Scientist: The target is a ribonuclease HI family protein from Spirochaetota: MYVDGASKGNPGPAGIGIVIYDGDDRLVGKVSAYIGKKTNNQAEYSALLRAIQLALYFKTKTLKIRSDSELVVRQLTGEYQVSNANIKKLYERVMELKKQIPNVKIEHVMRNFNEKADFLAKKAADKKDKIR

The starting binder is a nanobody: QVQLQESGGGSVQAGGSLRLSCVASGSTSGIVNTDWYRQAPGKQRELVAGIDKDGRTTYGDFVKGRFTISRDNAKNTVYLQMDSLKPEDTAVYYCAATVLISRYETMEYWGHGTQVTVSS

Predicted starting complex, target first:
Amino acid sequence: MYVDGASKGNPGPAGIGIVIYDGDDRLVGKVSAYIGKKTNNQAEYSALLRAIQLALYFKTKTLKIRSDSELVVRQLTGEYQVSNANIKKLYERVMELKKQIPNVKIEHVMRNFNEKADFLAKKAADKKDKIR
Amino acid sequence: QVQLQESGGGSVQAGGSLRLSCVASGSTSGIVNTDWYRQAPGKQRELVAGIDKDGRTTYGDFVKGRFTISRDNAKNTVYLQMDSLKPEDTAVYYCAATVLISRYETMEYWGHGTQVTVSS
Repeated sequence: MYVDGASKGNPGPAGIGIVIYDGDDRLVGKVSAYIGKKTNNQAEYSALLRAIQLALYFKTKTLKIRSDSELVVRQLTGEYQVSNANIKKLYERVMELKKQIPNVKIEHVMRNFNEKADFLAKKAADKKDKIR
Repeated sequence: QVQLQESGGGSVQAGGSLRLSCVASGSTSGIVNTDWYRQAPGKQRELVAGIDKDGRTTYGDFVKGRFTISRDNAKNTVYLQMDSLKPEDTAVYYCAATVLISRYETMEYWGHGTQVTVSS
């Protein structure tokens, strides 16, 4: 899965984007969601949390998550500490759900390799009204 | 979850016709839009046609009246009628359905694709 969060301001109207591939690199799904007013880091964590929730729903045993947020990836690998209270809640939720999936890898990718997820996140952030 | 099954692909001579089918199963009541995309070797996926829950249709610029998208709600099936086929229409054709998950979230589901080959 490729994930990205975007906000229009820090904080501002925010969205998440997720692009889902199977084990043969076939595109099988995309997610786009407006998540309210959030910081950039809250949006990045929210995208990653949603990806893990989807993997649990699909009963995935091996999950690879790619994010262009080096901070988020390093926090989730234990390399950086999490001190912001709102981010810490998201971090703890991610770590809790991650345990329920046998094999999870979270890795950093360059921004130019995450363009589809970035587009979905930005598009969702532009749509602050709900779909009826 | 929604599962999509494409069918109707195959080989045809230029000027011929094919009808593709996309059958949706699972939690299909949330589908708000269904699209056909295609991808030729070495090219990006491009929109061929789409139909929303209200029956409104869209077409890619290259279609120019040669293709028609339609839906049979009783069968949860979306069709792509392809007429006047050209070798340039050779591609894998994919069905994609957009589902409202919640007030603020959409999910796109993608089929495996069906090959269309048009020989001159």

Where do they meet?

Colleague: Numbering each chain sequentially, the nanobody's CDR3 pairs backbone to backbone with the target strand running from Val28 to Tyr34. The target's helical Arg50 and C-terminal tail lie nearby. All structures and outcomes here are computed, not measured.

Scientist: The first trial changes binder Tyr104 to Phe and Glu105 to Leu. Tyr104 pairs with and packs against target Tyr34; Glu105 touches target Val31 and Ala33 and forms a salt bridge with target Arg50. What happens to complex formation?

Colleague: It is predicted to be strongly disfavoured, with no reliable pose. A hydroxyl and a charge go together, so neither loss can be singled out.

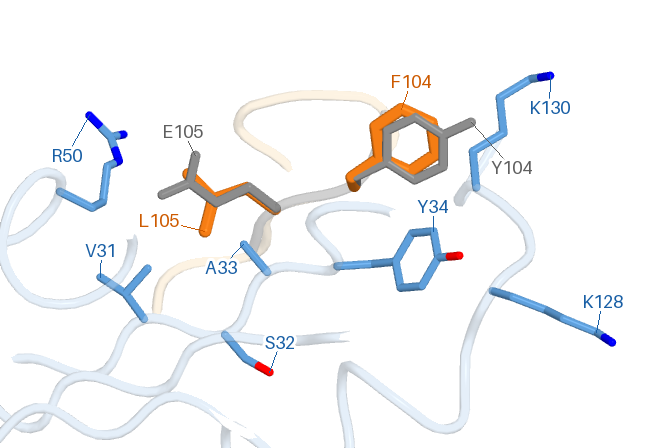
Tyr104 to Phe and Glu105 to Leu, overlaid on the earlier pose near target Tyr34 and Arg50, with old side chains gray, new ones orange and target residues blue. These views use one predicted model apiece and draw its polar contacts as dashes; the text goes by what most predictions agree on, which may be fewer bonds.

Scientist: Binder Thr106 shares a backbone hydrogen bond with target Ser32. Does Thr106 to Met leave binding unchanged?

Colleague: No, predicted binding falls sharply, and the nanobody has no dependable placement. Methionine can make the same backbone bond, so the contacts don't explain this.

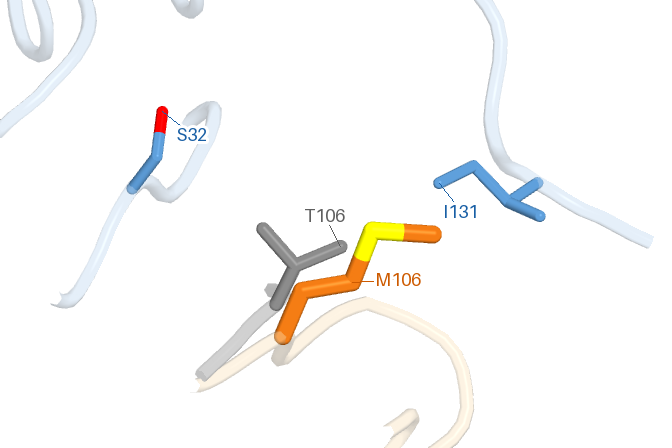
Thr106 to Met, overlaid on the earlier pose near target Ser32 and Ile131.

Scientist: Does Thr106 to Lys, together with Val32 to Ile in CDR1, strengthen or weaken binding? Binder Val32 has no steady contact.

Colleague: The pair is predicted to strengthen it and becomes the running best. Lys106 keeps the bond to target Ser32, and Ile32 grazes target Arg132. Lysine's polar tip may suit position 106 better than methionine, but neither mutation is isolated.

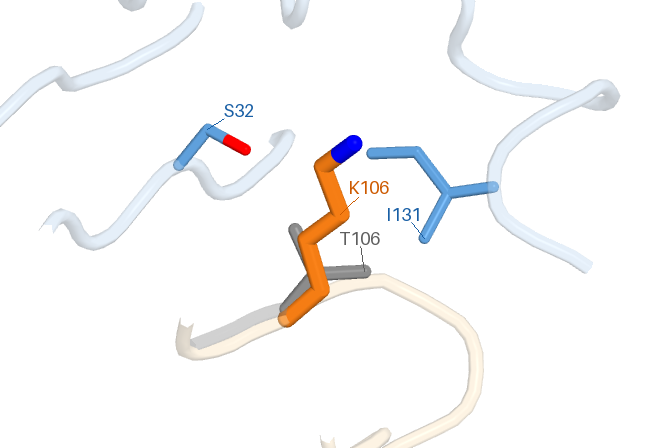
Thr106 to Lys, with target Ser32 and Ile131.

Scientist: Would Glu105 to Leu alone, replacing target Arg50's partner, make a stronger or weaker candidate?

Colleague: Much weaker, in the prediction, with no settled pose. Leucine offers hydrophobic packing but no negative charge, so the salt bridge probably anchors the loop.

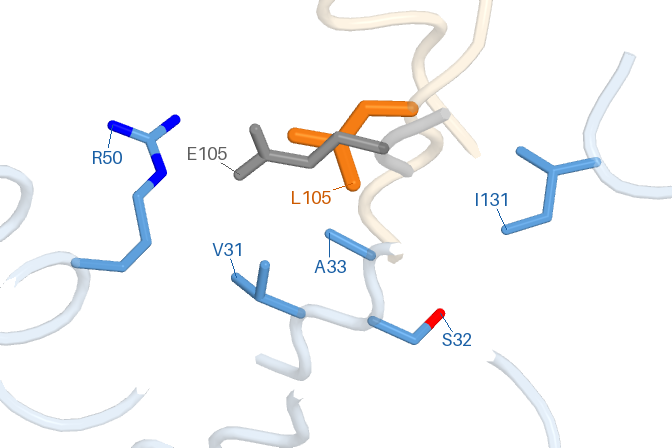
Glu105 to Leu, overlaid on the earlier pose near target Val31, Ala33 and Arg50.

Scientist: Next come Tyr104 to Phe and Lys106 to Trp, at positions paired with target Tyr34 and Ser32. How does the complex fare?

Colleague: Its formation is predicted to be heavily disfavoured, and its arrangement is uncertain. Tryptophan's bulk or the missing hydroxyl could be responsible.

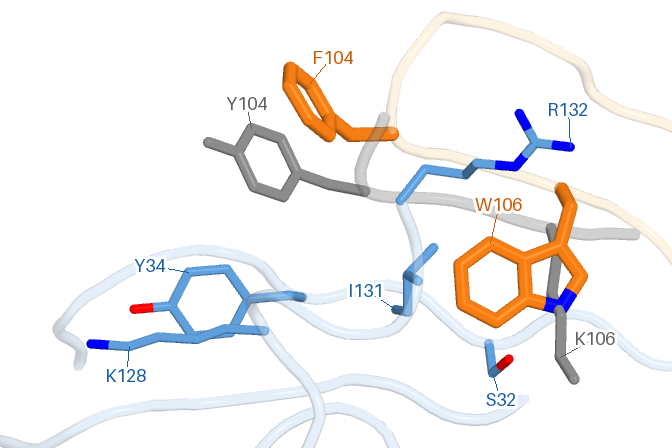
Tyr104 to Phe and Lys106 to Trp, overlaid on the earlier pose near target Ser32 and Tyr34.

Scientist: Binder Tyr109 only brushes target Val28. Is binding the same after Tyr109 to Ser?

Colleague: No, modelled binding drops steeply. Serine still brushes target Val28, and now Gly29, so contacts say little. Perhaps the aromatic ring supports CDR3's own shape.

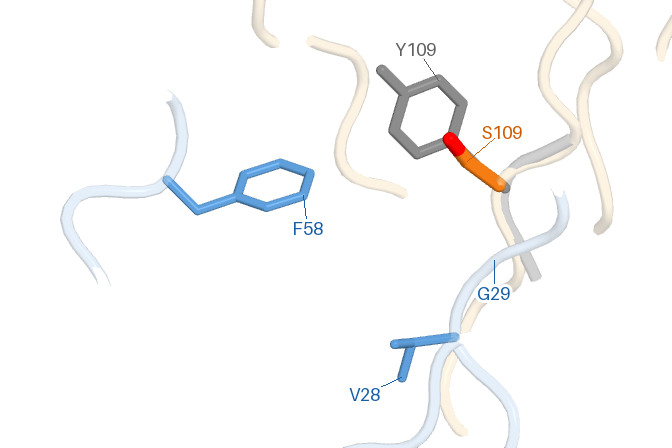
Tyr109 to Ser, with target Val28, Gly29 and Phe58.

Scientist: Binder Arg103 lightly touches target Ile131 and Arg132. Does Arg103 to Lys tighten or loosen binding?

Colleague: Neither; predicted binding stays about the same, and Arg103 remains. Lysine makes no lasting contact, suggesting those light touches contribute little.

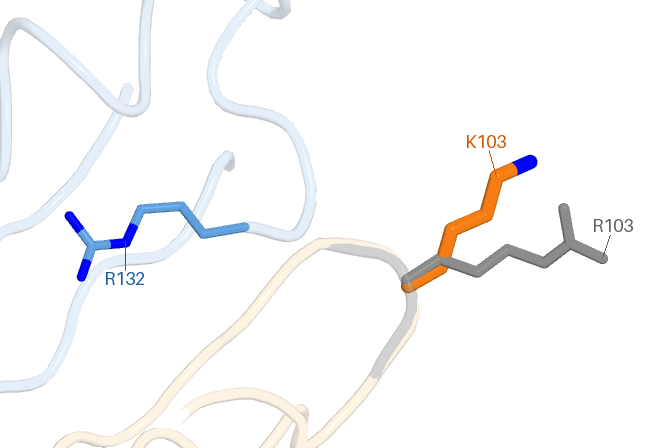
Arg103 to Lys, with target Arg132.

Scientist: What about Tyr104 to Trp with Glu105 to Lys, changing the partners of target Tyr34 and Arg50? A stronger or weaker candidate?

Colleague: Far weaker, by prediction, with no trustworthy pose. Lysine would put positive charge beside target Arg50, a plausible cause, though the larger ring may also matter.

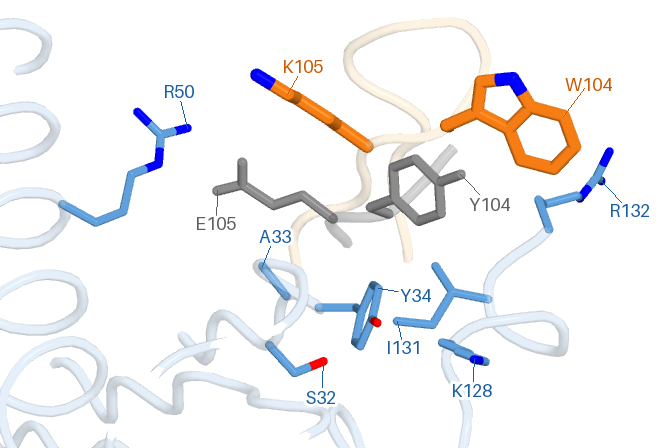
Tyr104 to Trp and Glu105 to Lys, overlaid on the earlier pose near target Tyr34 and Arg50.

Scientist: Binder Glu108 pairs with target Lys30's backbone and rests against that residue. What would Glu108 to Tyr do to the complex?

Colleague: Formation is predicted to be strongly disfavoured, with no clear binding mode. An acid probably suits this lysine neighbour better than a bulky neutral ring.

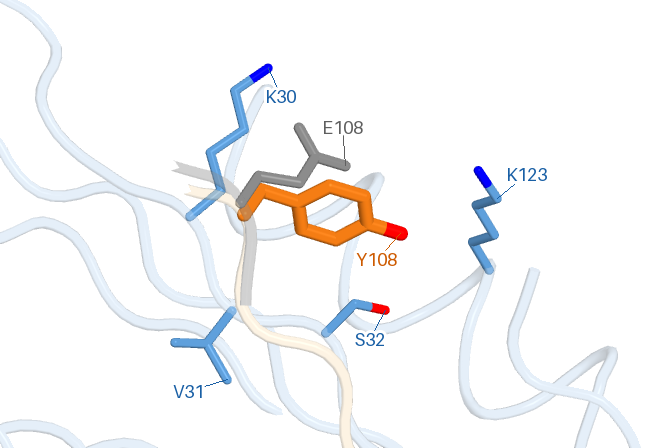
Glu108 to Tyr, with target Lys30, Val31, Ser32 and Lys123.

Scientist: Binder Thr57, in CDR2, has no steady contact, while Leu100 lies against target Ile131 and Arg132. Do Thr57 to Leu and Leu100 to Arg leave binding unchanged?

Colleague: No, predicted binding goes up, and both enter the running best. Arg100 keeps the packing and adds a hydrogen bond to target Ile131's backbone. Leu57 still makes no steady contact, so arginine is the likelier contributor, though that is inference.

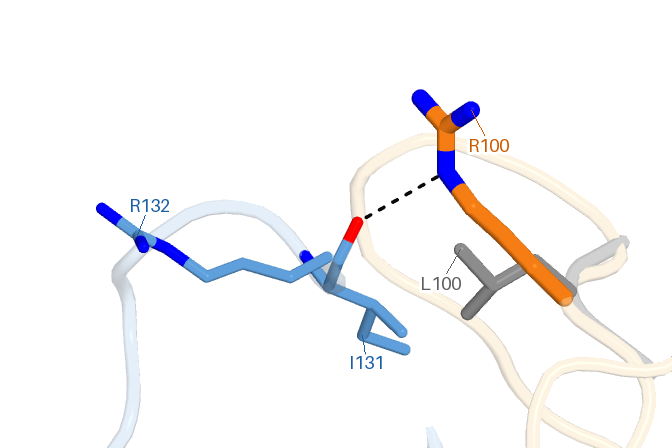
Leu100 to Arg, with target Ile131 and Arg132.

Scientist: Does Arg100 to Val, at that same contact with the tail, strengthen or weaken binding?

Colleague: It is predicted to weaken it. Valine touches target Ile131 but loses the hydrogen bond and the packing on Arg132. Reach and a hydrogen-bond donor both seem useful here.

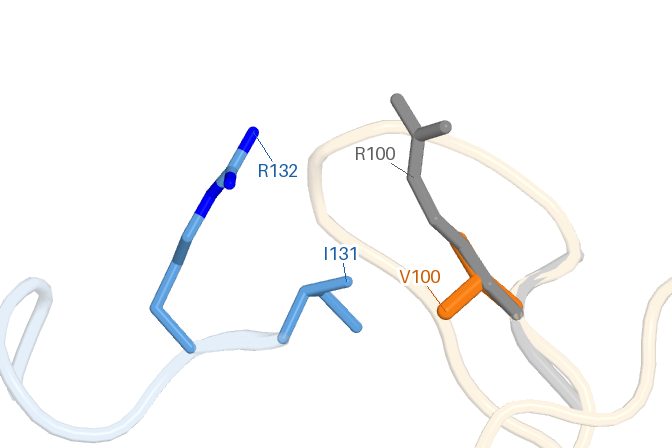
Arg100 to Val, with target Ile131 and Arg132.

Scientist: Binder Arg103 now sits against target Lys130, a like charge, and pairs with Ile131's backbone. Is Arg103 to Gly, with Arg100 to Phe beside the tail, a stronger or weaker candidate?

Colleague: Much weaker, the prediction suggests. Phe100 packs against target Ile131 and Arg132 without a hydrogen bond, and Gly103 merely skims them. Lost bonds or glycine's flexibility may outweigh any relief from repulsion.

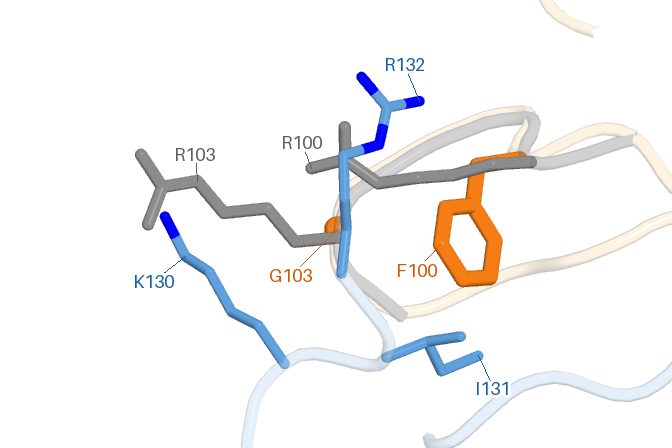
Arg100 to Phe and Arg103 to Gly, with target Lys130, Ile131 and Arg132.

Scientist: Binder Asn33, in CDR1, has no regular target partner. How does Asn33 to Leu affect complex formation?

Colleague: Formation is predicted to be favoured, giving a new running best. Leu33 packs against target Ile131 and Arg132, and the surrounding contacts shift. Binder Ile32 meets target Ile131, and binder Asp35 forms a salt bridge with target Arg132. Binder Arg100 now bonds to target Asp129's backbone; it and Arg103 lose their hold on target Ile131, and binder Tyr104 leaves target Lys130. Leucine probably gives the tail a hydrophobic resting place.

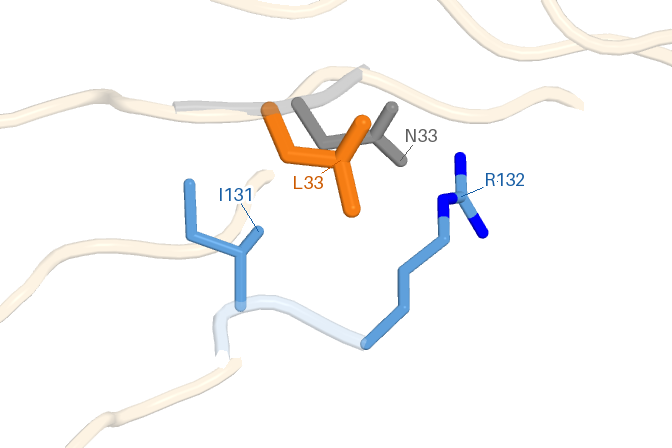
Asn33 to Leu, with target Ile131 and Arg132.

Scientist: Binder Ile32 packs against target Ile131, and binder Arg103 now has a salt bridge with target Asp129. Do Ile32 to Val and Arg103 to Asn leave binding unchanged?

Colleague: Yes, roughly, in the prediction, so the running best stands. Val32 keeps the packing, while Asn103 only grazes target Asp129. Binder Thr98, Arg100 and Lys106 gain packing on target Ile131, perhaps offsetting the lost bridge.

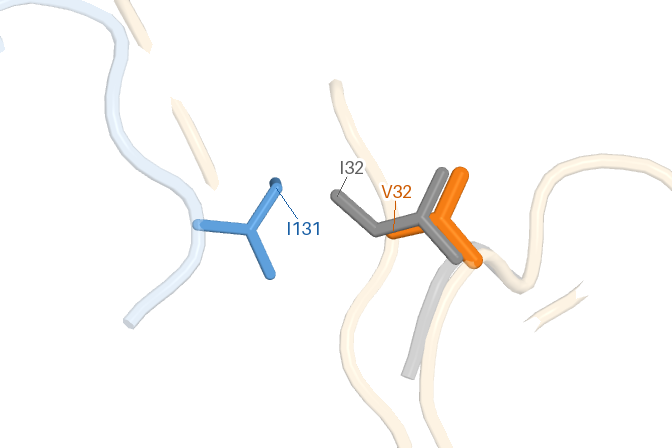
Ile32 to Val, with target Ile131.

Scientist: Take Leu33 to Phe, against target Ile131 and Arg132, with Glu105 to Leu, opposite target Arg50. Is binding strengthened or weakened?

Colleague: It is predicted to weaken greatly, with no reliable pose. Glu105 to Leu does that alone in an earlier design, so this says little about phenylalanine.

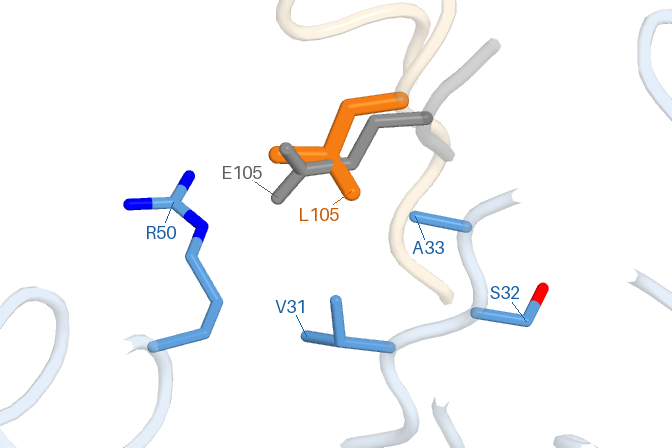
Glu105 to Leu, overlaid on the earlier pose near target Val31, Ala33 and Arg50.

Scientist: Binder Gly50 just reaches target Arg132, which Leu33 also touches. Would Gly50 to Phe with Leu33 to Met be a stronger or weaker candidate?

Colleague: A far weaker one is predicted, without a dependable placement. A ring replacing glycine may crowd the tail, but methionine could contribute too.

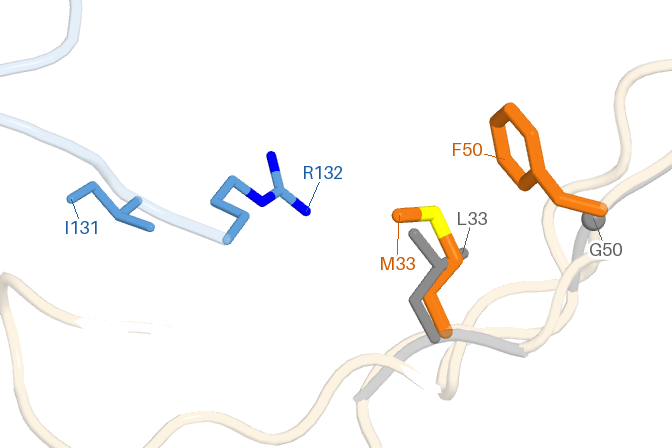
Leu33 to Met and Gly50 to Phe, with target Ile131 and Arg132.

Scientist: Which design is best overall?

Colleague: The one carrying Val32 to Ile, Asn33 to Leu, Thr57 to Leu, Leu100 to Arg and Thr106 to Lys. It is predicted to bind far better than the start, with a confidently modelled interface: QVQLQESGGGSVQAGGSLRLSCVASGSTSGIILTDWYRQAPGKQRELVAGIDKDGRLTYGDFVKGRFTISRDNAKNTVYLQMDSLKPEDTAVYYCAATVRISRYEKMEYWGHGTQVTVSS

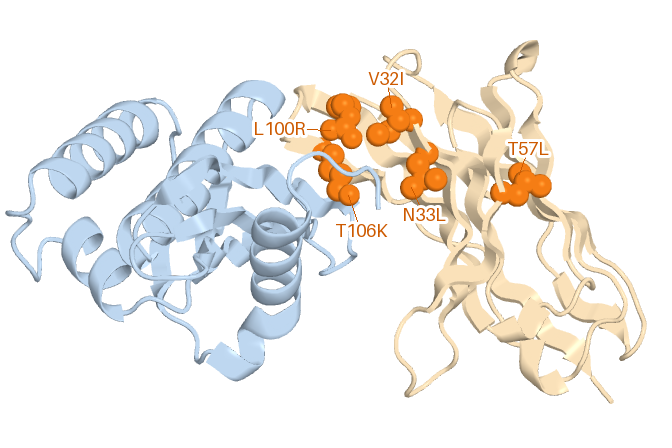
The whole final complex, with the target pale blue, the binder pale orange and side chains that differ from the start as orange spheres.

Scientist: What does this target want from a binder?

Colleague: The predictions favour a CDR3 paired with the target strand. Keep binder Glu105 opposite target Arg50, Glu108 beside target Lys30, and Tyr109 despite its light contact. Binder Tyr104 lies against target Tyr34, though it is never changed alone. Binder Met107 and Trp110, both unvaried, supply hydrophobic packing along the strand.

At the target's tail, the predictions favour binder Leu33 against Ile131 and Arg132, with an aliphatic neighbour at 32 and Asp35 bridging to target Arg132. They prefer a long hydrogen-bond donor at 100, while 103 accepts lysine or asparagine in the settings tried. Binder Lys106 reaches target Ile131's backbone, despite the like charge of target Lys123 nearby.

They argue against removing the acids at 105 and 108, methionine at 106, serine at 109 and valine at 100. Large rings at binder positions 50 and 106 are also suspect, though each appears only alongside another mutation.